Q: A phenylalanine sits among hydrophobic side chains and lysines on a helix of the target, bacterial 3-oxoacyl-[acyl-carrier protein] reductase. What does a minibinder need in order to cover that surface?

The target sequence is MELSNKIAVITGAGSGIGRASSLKLASEGATVVLVDFNKETGEETLKQVKQQGGEGIFIQADVSKTEDVQNYVNKTVETYGRIDIFFNNAGVIQKFAPFTSVEESEFDRIIAINVKGVFLGMKYVLKVMEGQGSGSIINTASAIQQSAERTLDKPNLPMF

The starting 83-residue binder is DEIRELFEALYEAIEKNDIEGIKKIIKQALKIAEESKPGSPERKKAYMVLAMVVANFYGSPELLEITKELMEKVERVLFPDFV

Co-folded model of the target and the binder:
Amino acid sequence: MELSNKIAVITGAGSGIGRASSLKLASEGATVVLVDFNKETGEETLKQVKQQGGEGIFIQADVSKTEDVQNYVNKTVETYGRIDIFFNNAGVIQKFAPFTSVEESEFDRIIAINVKGVFLGMKYVLKVMEGQGSGSIINTASAIQQSAERTLDKPNLPMF
Amino acid sequence: DEIRELFEALYEAIEKNDIEGIKKIIKQALKIAEESKPGSPERKKAYMVLAMVVANFYGSPELLEITKELMEKVERVLFPDFV
């Protein structure tokens, strides 16, 4: 399998693109760490991963809270020893288009909260990858079709 | 609003994985940041556009060097307490 022995952390893994990406990564041999605010939907994704013969765990987290981000990163490292792939899906602003339809103060607040969630995940995951000297962060658009191949085919990713 | 237009363009570029569109958005956001007063809401909003570029394209081979640089700049401007 293309991703055998790879540890993948996916935020927003309980539904939508996050769930689909989790299932795809697991089907390619990755061990998946599923992170989602909603316990029920996150555990459903884990169930589907295991039904197809994959491996993983679920961690409930609010990605906008520093303590929760530290927890899912630390738990991953304690359990699997590394993070090879990070899909930072929960902090992506895909669900707020068109932005021109909201009031300016509400727009500012939504953007600030989402940017915080994105950067907390990036900060703590990148520290782990820097210690490893390797790792890949996958954007939402490429996670299903090209993330594994692009990551593996491009060894000169950001020096961690 | 120039920043809102950038976020809309960013959303479309993310959906389409439009790397050339992302390069244009980076250039425009950096120009707005350079032309705005340090600490101003306009500069912070420009860096929020760049933050979302990093979140969605960090590690992309076509954007490797610039997303690495942007990560550090965004953290300093938006989240100085993250140190």

A: That phenylalanine is target F119, and a series of binder mutants offers some clues. Every structure and outcome here is computed, and none is confirmed by experiment. Each mutant is compared with the reference, the best design so far.

Q: Binder L64, in helix 4, grazes target N156, L157 and P158, while F82, in the tail, rests on L120 and K123. Any binding benefit from L64P with F82D?

A: Yes, a predicted benefit, and both changes enter the reference. P64 makes no lasting contact. D82 hydrogen-bonds to target T66 and keeps a backbone hydrogen bond to K123. A polar tail may suit this edge, though the pair doesn't separate the two effects.

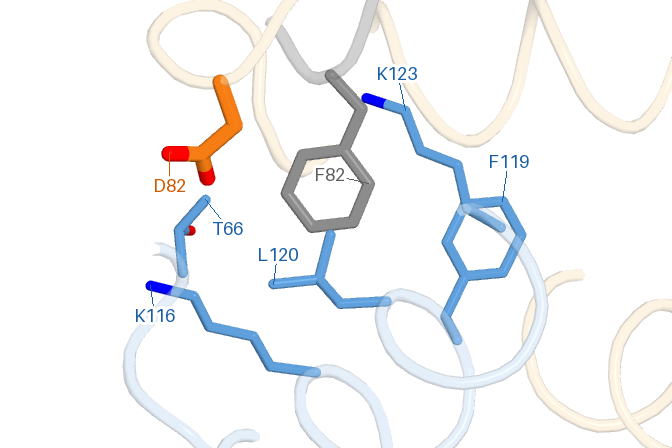
F82D is shown with the old side chain gray, the new one orange, and target T66, K116, F119, L120 and K123 blue. Here and below, any dashes link polar atoms that lie close in one sampled model; only those that persist from model to model count as bonds in the text.

Q: Binder E75, in helix 4, touches target F119 and forms a salt bridge with K123. Is E75D predicted to improve on the reference?

A: Yes, an improvement, and it carries forward. D75 keeps both partners, so the shorter acid may hold the same bridge with less flexibility. Elsewhere, binder R4 and E8 gain salt bridges to target E104 and K95.

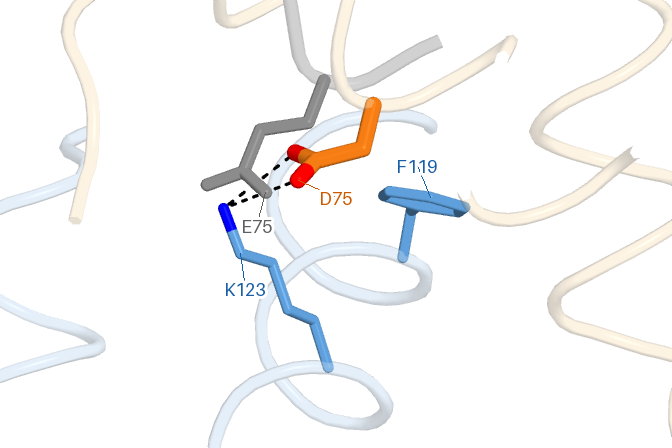
E75D appears beside target F119 and K123.

Q: Suppose I introduce I66E, at a helix 4 position with no consistent target contact. What happens to binding?

A: Predicted binding decreases sharply, and the binder can no longer be placed reliably. Interface contacts don't explain this; the charge may disturb the binder's own packing.

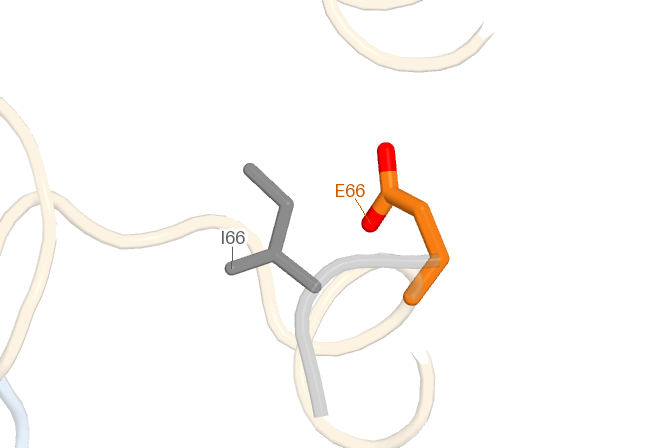
I66E is laid onto the earlier pose, with no target residue close enough to draw.

Q: In this reference, binder D82 only brushes target T66, L120, K123 and Y124. Say whether D82F raises binding.

A: It doesn't; it lowers predicted binding. The restored ring touches T66 without regaining L120, and binder A51 loses target F119. This reversal suggests that aspartate has value of its own here.

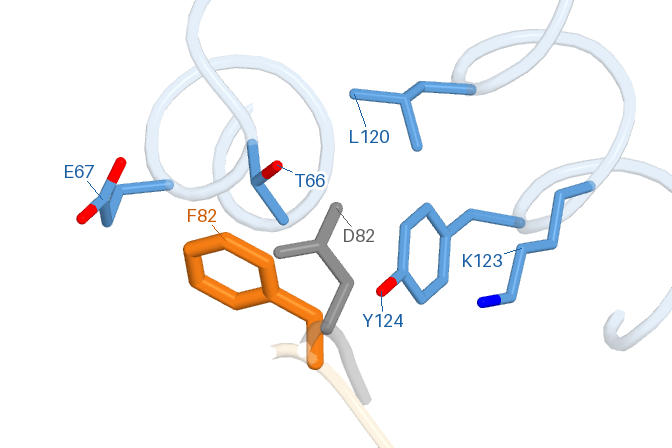
D82F is drawn with target T66, E67, L120, K123 and Y124.

Q: Binder D75 lies against target F119 and pairs with K123. Any benefit from D75M?

A: None. It's a large predicted liability. Methionine keeps F119 but loses the salt bridge, and the binder shifts, giving up some helix 1 contacts. The charge pair probably helps hold it in position.

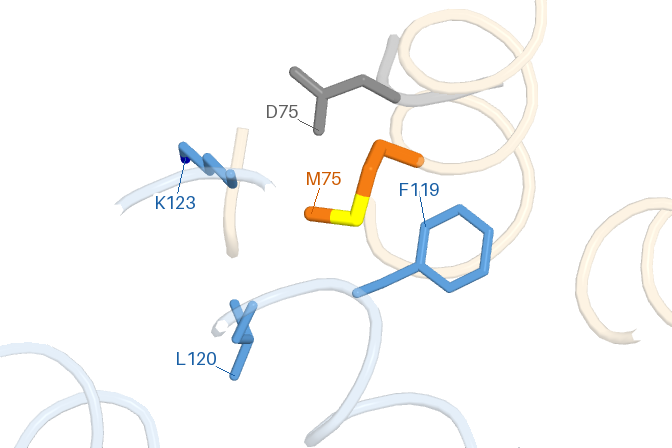
D75M is shown near target F119, L120 and K123.

Q: Binder Y58, in a loop, contacts target M122, L126 and L157, and V74, in helix 4, contacts F119. Is Y58F with V74E predicted to be an improvement?

A: No, a big step backward, with no dependable bound arrangement. Burying an acid against F119 could be costly, but the missing tyrosine hydroxyl may matter too.

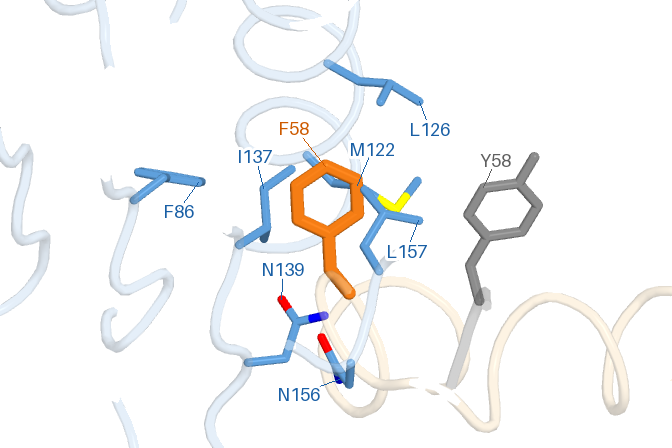
Y58F is laid onto the earlier pose among target F86, M122, L126, I137, N139, N156 and L157.

Q: Returning to binder D75 and its partners, target F119 and K123, what happens with D75W?

A: Modelled binding decreases greatly. Tryptophan touches F119, L120 and K123 but cannot form a salt bridge. Together with D75M, this suggests that hydrophobic contact can't replace the negative charge.

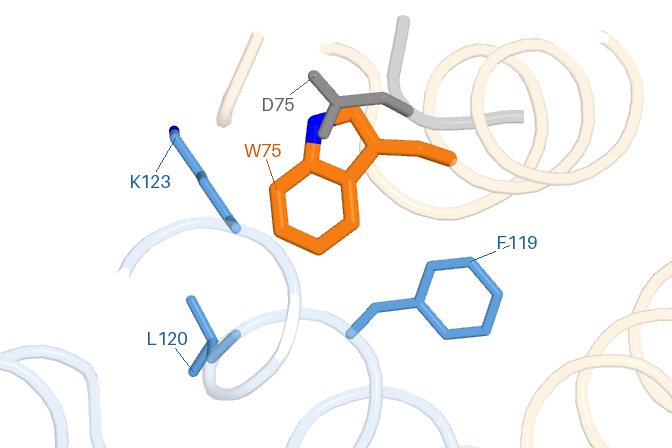
D75W appears with target F119, L120 and K123.

Q: Binder R4, in helix 1, hydrogen-bonds to the backbone of target F99 and V102, touches T100 and F107, and pairs with E104. D82 has only its glancing contacts. Say whether R4Y with D82L raises binding.

A: It doesn't; computed binding falls. Y4 keeps T100 and F107 without the hydrogen bonds or salt bridge, and L82 meets T66 and L120. Losing arginine's polar links is a plausible cause, though either change could contribute.

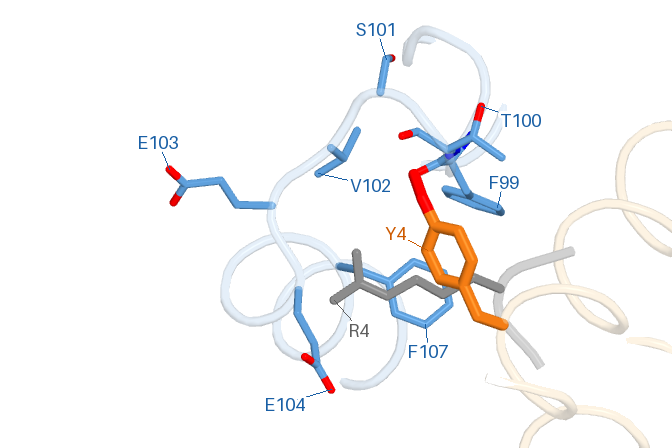
R4Y is shown with target F99 through E104 and F107.

Q: Any benefit from R4E alone, replacing that arginine's links to the target backbone and E104?

A: None. The prediction makes it a liability. E4 retains only F107. Glutamate can't donate hydrogen bonds to backbone carbonyls, and target E104 probably repels it.

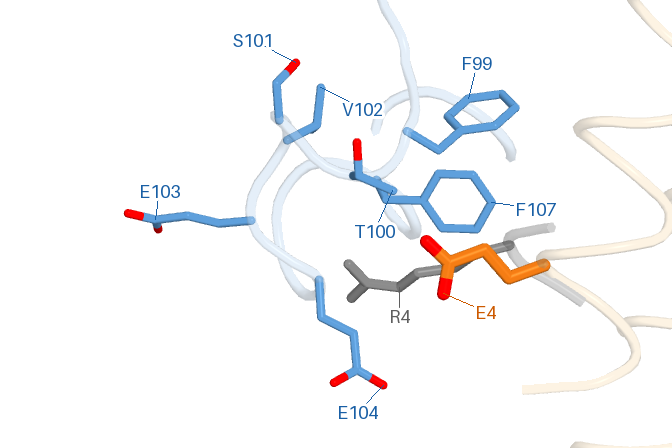
R4E is drawn beside target F99 through E104 and F107.

Q: Binder A55, in helix 3, sits against target V118 and F119, with a backbone hydrogen bond to N139. Is A55L expected to improve on the reference?

A: No, a step backward. Leucine keeps those contacts and adds M122, but binder A51 and N56 lose target F119 and A141, respectively. Its shape may push its neighbours away.

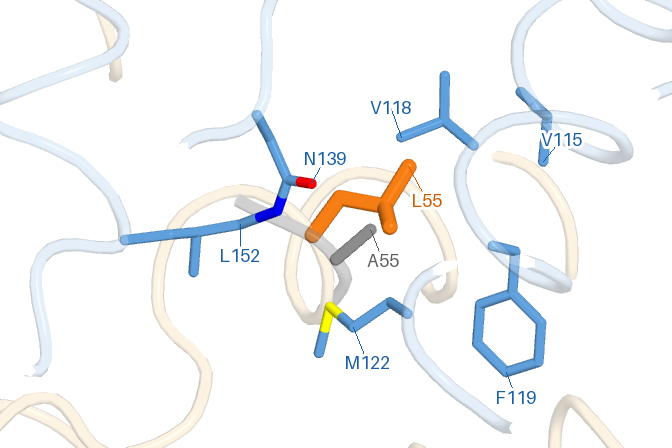
A55L appears among target V115, V118, F119, M122, N139 and L152.

Q: Binder G21, in helix 2, has no regular target partner, while M71, in helix 4, touches target F119, M122 and L126. What happens with G21A plus M71Y?

A: Predicted binding increases, and this becomes the reference. Y71 lies against F119 and M122, while A21 stays off the interface. The ring may suit F119, and alanine may steady its helix, but neither can take sole credit.

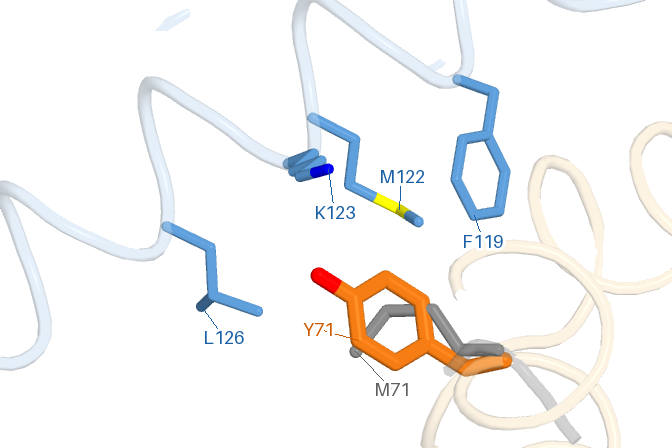
M71Y is shown with target F119, M122, K123 and L126.

Q: Binder R4 still grips the target backbone and E104, and its helix neighbour F7 contacts target F99, F107 and I111. Say whether R4F with F7I raises binding.

A: It doesn't; predicted binding drops steeply. F4 touches only F107, I7 loses F99, and the binder shifts. The two changes together probably loosen helix 1 from the target loop.

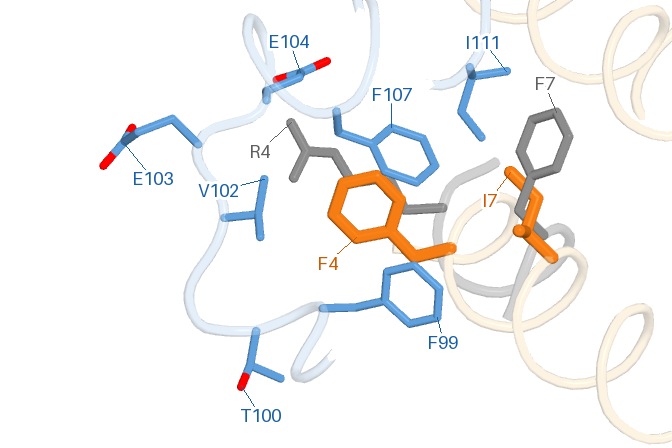
R4F and F7I appear with target F99, T100, V102, E103, E104, F107 and I111.

Q: Binder Y11, in helix 1, meets target F99, S142 and A143, and F79, in the tail, meets K116, F119 and L120. Any benefit from Y11K with F79M?

A: None. It's a major liability in the model. K11 instead touches I93 and Q94 and hydrogen-bonds to the F96 backbone, while M79 keeps K116 and F119 but loses L120. Removing either ring could be responsible.

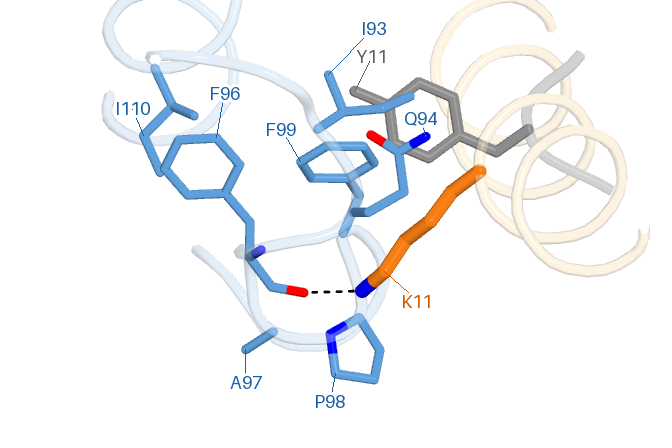
Y11K is drawn with target I93, Q94, F96, A97, P98, F99 and I110.

Q: With binder F7 nestled against target F99, F107 and I111, is F7V alone a predicted improvement?

A: No, a step backward. Valine has the same partners, so their identity doesn't explain the loss. It probably fills the space less fully.

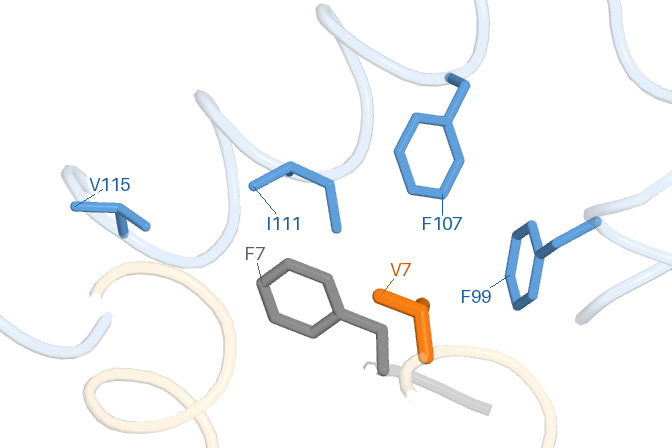
F7V is shown against target F99, F107, I111 and V115.

Q: Binder A55 now touches target V118 and keeps its backbone bond to N139. What happens if I introduce A55I?

A: Computed binding increases, and the change joins the reference. I55 keeps both contacts and adds F119. Since leucine fares worse than alanine, branching near the backbone may matter more than size, although the two mutants come from different references.

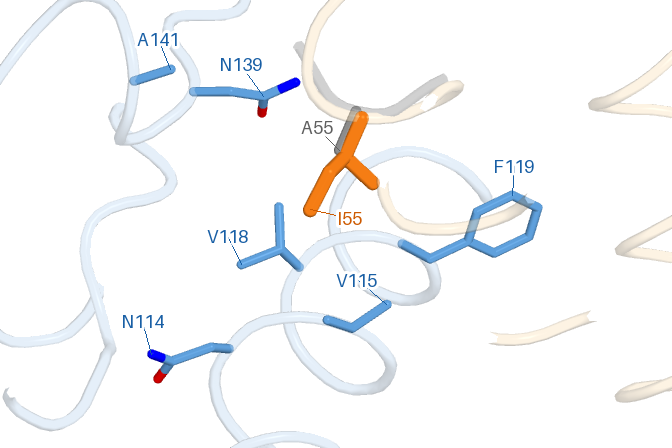
A55I appears among target N114, V115, V118, F119, N139 and A141.

Q: Binder R4 retains its backbone bonds and bridge to target E104, and Y58 rests on target M122 and L126. Say whether R4M with Y58L raises binding.

A: It doesn't; it greatly lowers predicted binding. M4 touches T100, E104 and F107 without the polar links, and L58 trades its partners for F160. Both losses may contribute.

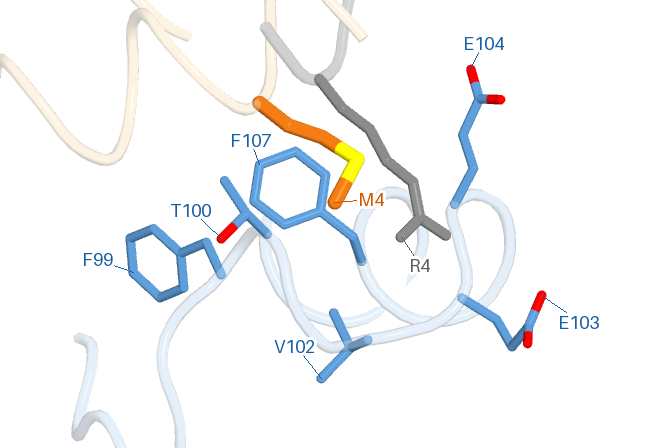
R4M is shown beside target F99 through E104 and F107.

Q: Which design is best overall?

A: The one carrying G21A, A55I, L64P, M71Y, E75D and F82D. It is predicted to bind far better than the start, with a confidently modelled interface.

Its sequence is DEIRELFEALYEAIEKNDIEAIKKIIKQALKIAEESKPGSPERKKAYMVLAMVVINFYGSPELPEITKELYEKVDRVLFPDDV

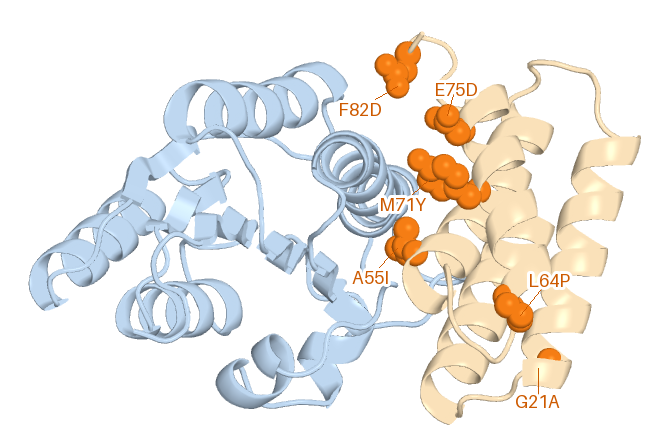
The final complex shows the target pale blue, the binder pale orange, and side chains that differ from the start as orange spheres.

Q: So what does this target want from a binder?

A: The predictions favor a hydrophobic centre with a charged anchor at each end. Binder V54, I55, Y71, V74 and F79 surround target F119, with Y58 nearby on M122 and L126. Shape seems to count at position 55, where isoleucine helps and leucine hurts.

At one end, they favor arginine at binder position 4, for target E104 and the loop backbone, and a large aromatic at 7, for F99, F107 and I111. At the other, they favor aspartates at binder positions 75 and 82, both paired with target K123 in the final model.

They argue against trading those charges for hydrophobic bulk, shrinking F7, or putting glutamate at 4 or 66. Replacing binder Y11, Y58, V74 or F79 also looks risky, though that evidence comes only from paired changes.